# Swapping side chains in a nanobody against a Fido domain-containing protein

Our target is a Fido domain-containing protein from the Sinorhizobium/Ensifer group.

Target sequence: MKPISFDALVQAHDLTIKRHGGLPGIRDEGAIRGAIARPVNVALYEDDVTAGRLAAAVCVGIAKAYGFTDGNKRAALFALAMQLLILGFKLDASQKDTRDVIWAVADGNIGEAELAVWVDAHLLPTDH

Starting nanobody, numbered sequentially along the chain: QVQLVESGGGLVQAGGSLRLSCAASGFTFGIAWTGWYRQAPGKQRELVAAIFMGGSTVYADFVKGRFTISRGNAKNTVYLQMNSLSVEDTAVYYCATLIYLRDEWDKELYWGQGTQVTVSS

The two are predicted to dock like this:
């Protein structure tokens, strides 16, 4: 089970701040690294782990860690997509639904388990 | 003024079915998603199901295929078909709708008043 790259996530975050606004910077590097490690811990300690469960773990971890000054929801979306690519998948859902689902999770309206199931229902192997 | 009107609750025997409805009105731009939540006495409010405008659906784990969320032809009405009900499903069921106010970043969540579902053994 390979986690996403901390440096790649920070690069993606820096770009989205530059393009779409917000305050730059990392508020809590340890929180970000802990969130990135969440899928490794899930794979180690849980049975019947799915790609959706792993991707949801890092997505929710980043969204709720508040490790960036701004753009934590945008970073969570990047983290989800990056983790799925490592696992050999991409999402088969509209960009609008994907954003709305992730924002609903980040705002506490939908849970991490529900996100995992949703992701699993919308997987497309990257060999397509 | 945004209004959510819930209906379809009531008393039903275990193993039975109910269909809840949520009709939203008074919005200008559109709906991002609609969800059903439930709250039993002494418990926290929990998600049951949600449907997004693109057609994606989300279900809580406890649903286990028994419930189906769907959007009506009018698009501003959402249904929750609840089958194989058990006493553990007894709760007040709330409709919640996230509505766009101006653009995709200006959104507000609205709640209905709730409808009682009671499942008797």
């Amino acid at each position: 089970m390979k986690p996403i790259s901390f440096d790649a996530l920070v690069q993606a975050h820096d770009l989205t701040i530059k393009r779409h606004g917000g305050l730059p910077g990392i508020r809590d590097e340890g929180a970000i690294r802990g969130a990135i490690a969440r899928p490794v811990n899930v794979a180690l300690y849980e049975d019947d782990v799915t790609a959706g469960r792993l991707a949801a773990a890092v997505c929710v971890g980043i969204a709720k860690a508040y490790g960036f000054t701004d753009g934590n929801k945008r970073a969570a979306l990047f983290a989800l997509a990056m983790q799925l690519l490592i696992l050999g998948f991409k999402l088969d859902a509209s960009q609008k639904d994907t954003r709305d689902v992730i924002w609903a999770v980040a705002d506490g309206n939908i849970g991490e388990a529900e996100l995992a199931v949703w992701v699993d229902a919308h997987l497309l192997p990257t060999d397509h | 003024q945004v209004q959510l009107v819930e209906s379809g609750g009531g008393l039903v025997q275990a193993g039975g079915s109910l269909r809840l409805s949520c009709a939203a009105s008074g919005f200008t731009f559109g709906i991002a998603w609609t969800g059903w939540y439930r709250q039993a006495p002494g418990k926290q409010r929990e998600l049951v199901a949600a449907i997004f405008m693109g057609g994606s659906t989300v279900y809580a784990d406890f649903v286990k295929g028994r419930f189906t969320i769907s959007r009506g032809n009018a698009k501003n009405t959402v249904y929750l078909q609840m089958n194989s009900l058990s006493v553990e499903d007894t709760a007040v069921y709330y409709c919640a709708t996230l509505i766009y106010l101006r653009d995709e970043w200006d959104k507000e969540l609205y709640w209905g008043q709730g409808t009682q579902v009671t499942v008797s053994s």

Every structure and binding effect we discuss is predicted by computer rather than measured.

## 1. V58I+K107H

Consider V58I+K107H: relative to the starting nanobody, predicted affinity is raised. In CDR2, Val58 rests against the target's Glu114 and Trp118. Isoleucine keeps both and also reaches target Val101 and Ile110, so its extra carbon plausibly fills out a hydrophobic patch. In CDR3, position 107 only grazes the target, before and after. We can't divide the credit, and both swaps enter our working design.

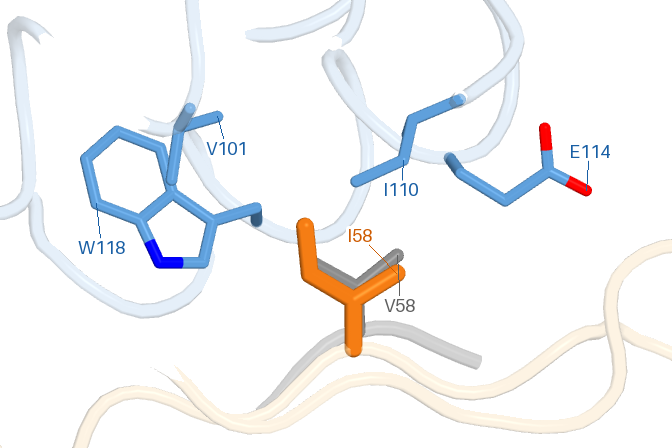
V58I, with the old side chain in gray, the new one in orange, and target Val101, Ile110, Glu114 and Trp118 in blue. Each close-up shows one of several predicted models, with close polar atoms joined by dashes; only those that persist from model to model count as bonds in the text.

## 2. W105T

The computed binding call for W105T is a gain. Trp105, in CDR3, merely brushes the target's Arg74 and Trp103, and threonine has no lasting contact at this stage. Elsewhere, binder Ser56 gains a hydrogen bond to target Trp118. Perhaps shedding a bulky, underused ring lets the binder settle better. We keep it.

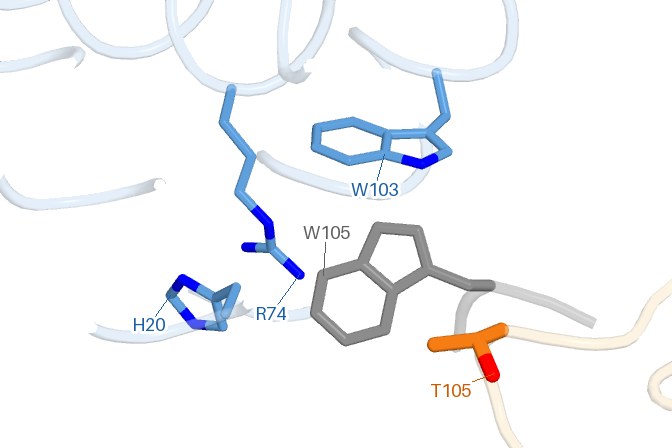
W105T beside target His20, Arg74 and Trp103.

## 3. L98A

For the L98A variant, we'd expect stronger binding than the working design's. Neither side chain at this CDR3 position holds a contact with the target, so the effect is probably indirect, through the loop's shape. Binder His107 now lies against target Asp100 and hydrogen-bonds to it, while binder Glu104 loses its packing against target Arg99. Alanine stays.

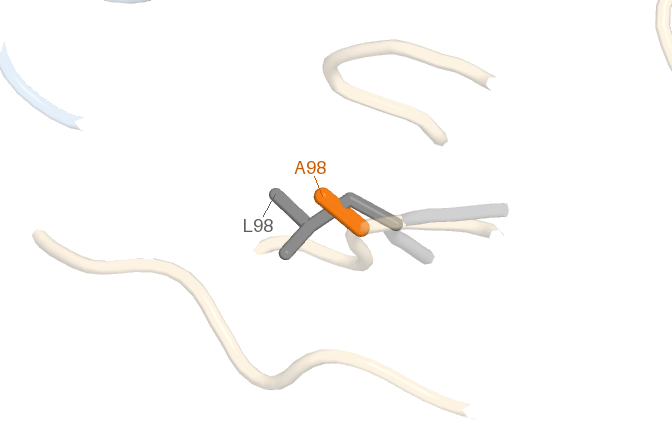
L98A, with no target residue near enough to draw.

## 4. F52G+G55H

Now CDR2 is changed by F52G+G55H, and what follows for predicted binding is severe impairment. Phe52 covers the target's Asp100, Val101 and Ile110, while Gly55 skims target Asp97. The variant can't be placed reliably, so we have no new contacts to read. Losing the aromatic ring is a likely cause, though the histidine may contribute. We keep neither swap.

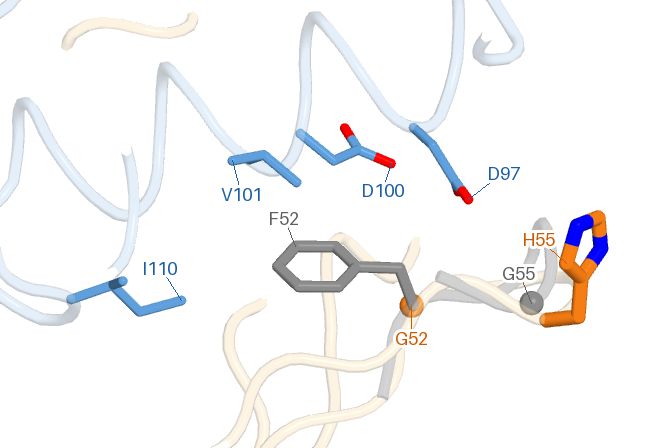
F52G+G55H laid onto the earlier design's pose, with target Asp97, Asp100, Val101 and Ile110.

## 5. M53G+E104G

Within the binder, M53G+E104G increases modelled affinity. Met53, in CDR2, has only glancing contact with the target, as does its replacement. Glu104, in CDR3, forms salt bridges with target Lys96 and Arg99, plus a backbone hydrogen bond to that arginine, and glycine gives these up. Binder Thr105 now leans on target Arg99, while binder Ser56 loses packing against target Asp97 and Trp118.

Those contacts don't readily explain a gain; added loop flexibility is one possibility. Both swaps go forward.

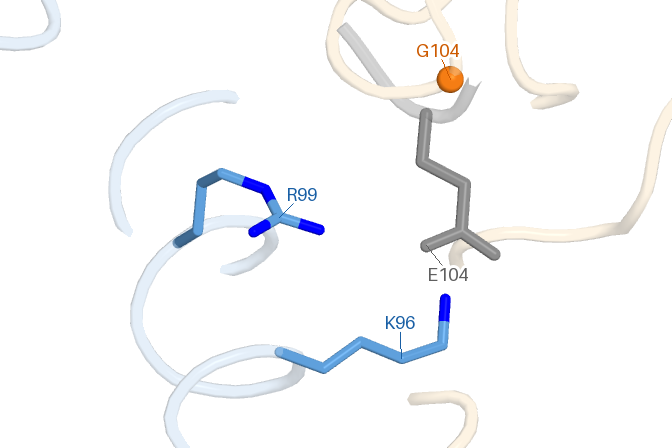
E104G beside target Lys96 and Arg99.

## 6. Y100F

Looking at Y100F, the predicted verdict is strongly unfavorable. Tyr100, in CDR3, both packs against and hydrogen-bonds to the target's Lys96 and Asp100. Phenylalanine retains only the packing on Lys96. Nearby, binder Thr105 loses its hold on target Arg99 and Trp103, and binder Asp106 its hydrogen bond to that tryptophan. We have removed just a hydroxyl, which suggests that it helps anchor the loop on this charged surface. Tyrosine stays.

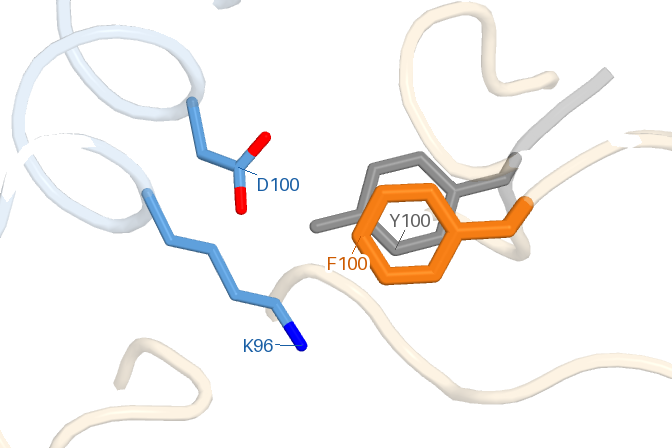
Y100F beside target Lys96 and Asp100.

## 7. A32Y+I58S

Consider A32Y+I58S: against the working design, predicted affinity is sharply lowered. Ala32, in CDR1, hardly reaches target Asp100, whereas Ile58 sits on target Ile110, Glu114 and Trp118. No trustworthy arrangement emerges for the variant. Serine may leave that patch uncovered, tyrosine may crowd the interface, or both. We drop the pair.

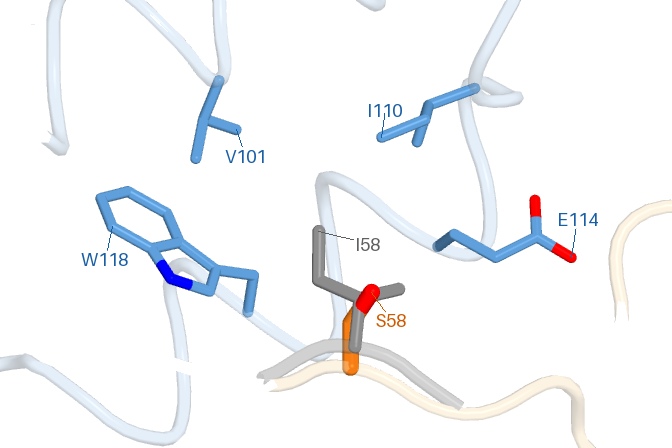
I58S laid onto the earlier design's pose, with target Val101, Ile110, Glu114 and Trp118.

## 8. W33S

The computed call for W33S is a large loss. Trp33, in CDR1, lies against the target's Ala104 and Asn109, and with serine there the binder's placement becomes uncertain. Presumably a small polar side chain can't replace the broad face of an indole ring. We retain tryptophan.

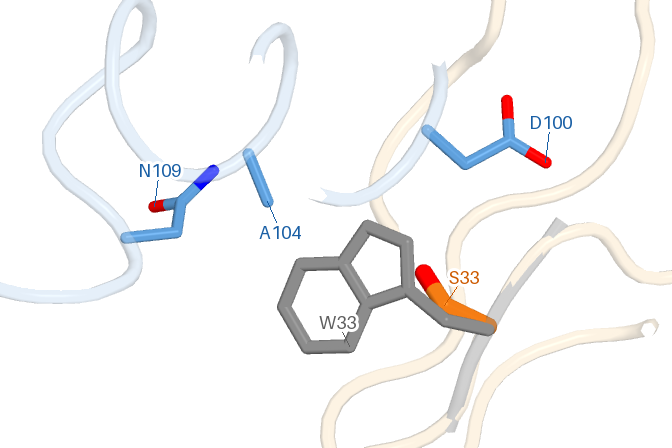
W33S laid onto the earlier design's pose, with target Asp100, Ala104 and Asn109.

## 9. I58P+G104S

For I58P+G104S, we'd expect far weaker binding than the working design's. Proline loses target Ile110 and only grazes target Glu114 and Trp118. Ser104 gains a backbone hydrogen bond to target Arg99, but binder residues 105 to 107 lose contacts with target Trp103 and Asp100. Proline could be distorting its strand as well as thinning the packing, although this step doesn't isolate it. Neither swap is kept.

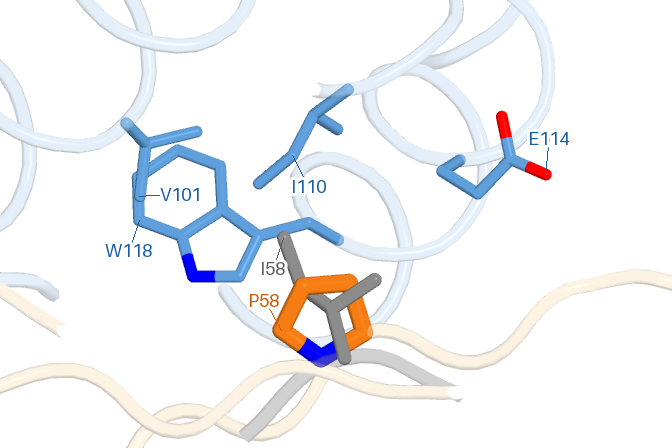
I58P among target Val101, Ile110, Glu114 and Trp118.

## 10. W33V

The binder is changed by W33V, and the predicted result is heavy impairment. Where tryptophan meets target Ala104 and Asn109, valine leaves us without a dependable model of the complex. Taken with serine, this suggests that hydrophobicity alone isn't enough, and that the ring's size and flatness matter. The working design stands.

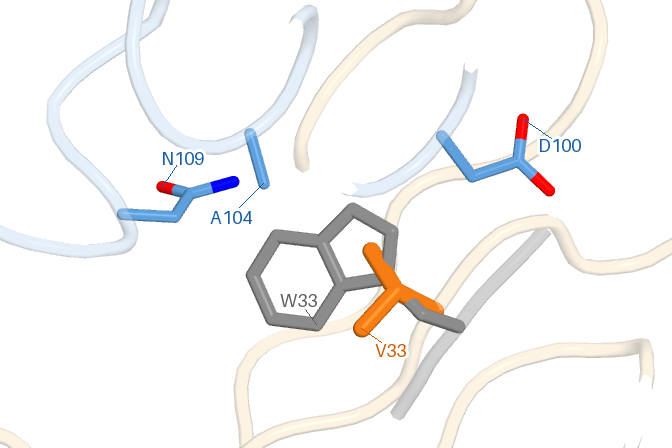
W33V beside target Asp100, Ala104 and Asn109.

## 11. D106F

Within CDR3, D106F decreases predicted affinity. Aspartate's hydrogen bond to target Trp103 gives way to packing against that residue and target Asp100. Binder Trp33 and Ser56 add some packing too, but binder Thr105 comes away from target Arg99 and Trp103, and binder His107 loses its hydrogen bond to target Asp100. The loop's existing network seems worth more than the added surface, so we keep aspartate.

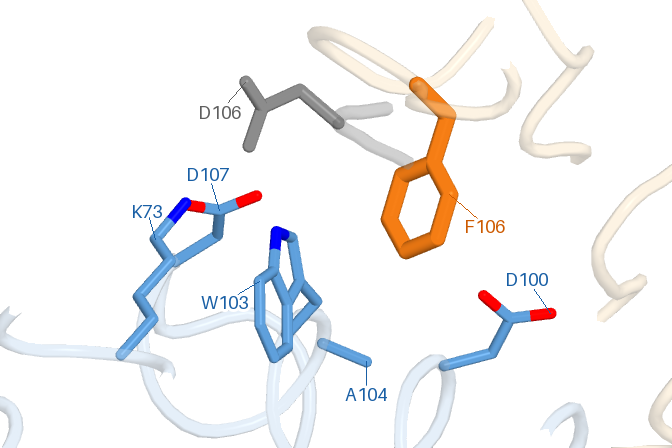
D106F among target Lys73, Asp100, Trp103, Ala104 and Asp107.

## 12. G104K

Looking at G104K, the computed verdict is roughly neutral. Lysine, like glycine, only brushes target Arg99. Its long side chain may simply point into solvent, which would explain why the added charge matters so little. We stay with glycine.

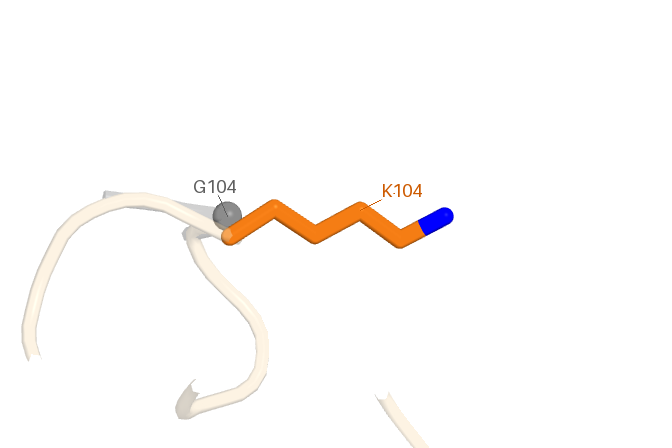
G104K, with no target residue close enough to show.

## 13. I58W

Consider I58W: relative to the working design, modelled affinity is lowered. Tryptophan keeps the target's Glu114 and Trp118, adds its Val117, and hydrogen-bonds to the Glu114 backbone. Neighboring binder residues gain packing as well. But position 58 loses target Ile110, and binder His107 lets go of target Asp100. The larger ring may shift the binder at CDR3's expense. Isoleucine remains.

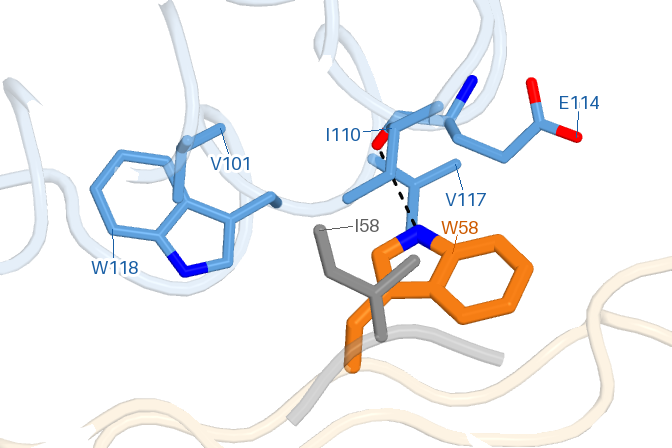
I58W among target Val101, Ile110, Glu114, Val117 and Trp118.

## 14. G55D+L109F

The predicted call for G55D+L109F is a large loss. In CDR2, position 55 skims target Asp97 before and after. In CDR3, phenylalanine turns leucine's faint contact with target Asn109 into real packing, and binder Trp33 gains target Ile110. These contacts don't explain the loss. Repulsion between the aspartates, or a backbone that needs glycine, is conceivable, but neither swap is tried alone. We discard both.

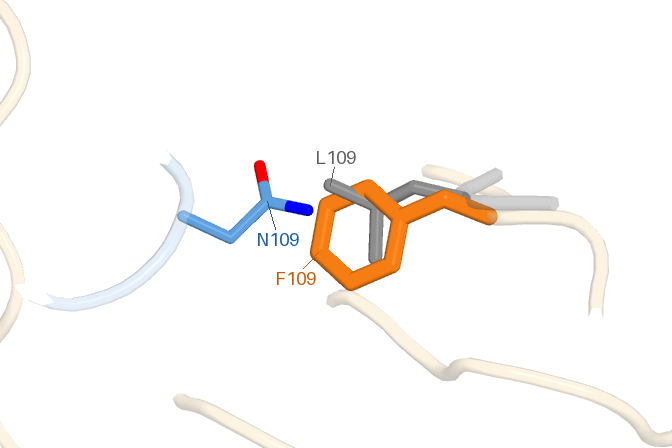
L109F beside target Asn109.

## 15. Y100N

For Y100N, we'd expect weaker binding than the working design's. Asparagine scarcely reaches target Lys96, giving up tyrosine's hydrogen bonds and packing there and at target Asp100. Binder Thr105 also loses target Arg99. Together with phenylalanine, this suggests a need for a polar group on a long reach, though the contacts at this position don't tell us why asparagine costs less. We keep tyrosine.

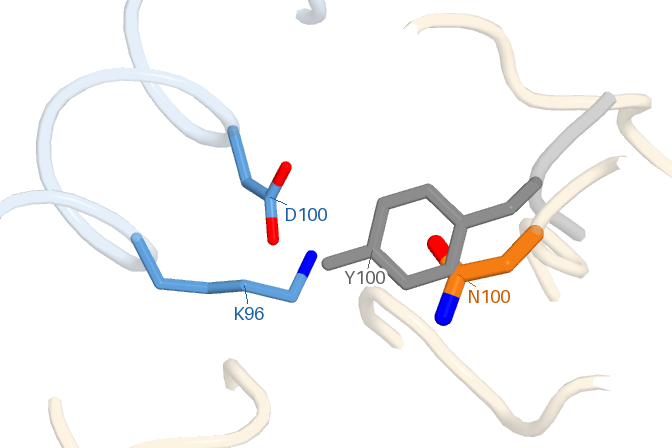
Y100N beside target Lys96 and Asp100.

## What this target wants

The best design in the series is the one from step 5, carrying M53G+V58I+L98A+E104G+W105T+K107H. It is predicted to bind far better than the start, with a confidently modelled interface.

Final sequence: QVQLVESGGGLVQAGGSLRLSCAASGFTFGIAWTGWYRQAPGKQRELVAAIFGGGSTIYADFVKGRFTISRGNAKNTVYLQMNSLSVEDTAVYYCATAIYLRDGTDHELYWGQGTQVTVSS

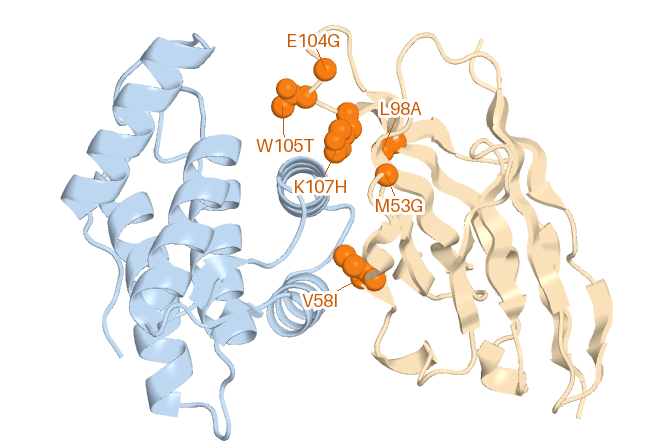
The whole final complex, with the target in pale blue, the binder in pale orange, and side chains that differ from the start as orange spheres.

So what do the predictions favor? First, aromatic packing: binder Trp33 against target Ala104 and Asn109, and binder Phe52 over target Asp100, Val101 and Ile110. Beside them, a medium-sized hydrophobic residue, binder Ile58, suits target Ile110, Glu114 and Trp118. From the framework, Leu47 also meets target Ile110, and Tyr37 hydrogen-bonds to the backbone of target Asn109.

Second, they favor well-placed polar partners for the target's helices. Binder Tyr100 bonds to target Lys96 and Asp100, while binder Gly54 and Ser56 hold target Asp97. The binder's Thr105, Asp106 and His107 gather around target Arg99, Asp100 and Trp103. Small residues do well at binder positions 53, 98 and 104, though 104 also tolerates lysine.

Finally, the predictions argue against shrinking binder Trp33, removing Tyr100's hydroxyl or its reach, and putting large rings at binder positions 58 or 106. On the weaker evidence of paired swaps, they also discourage replacing binder Phe52 or Gly55, or putting serine or proline at 58. Extra contact in one place is a poor trade when CDR3 loses its hydrogen bonds in return.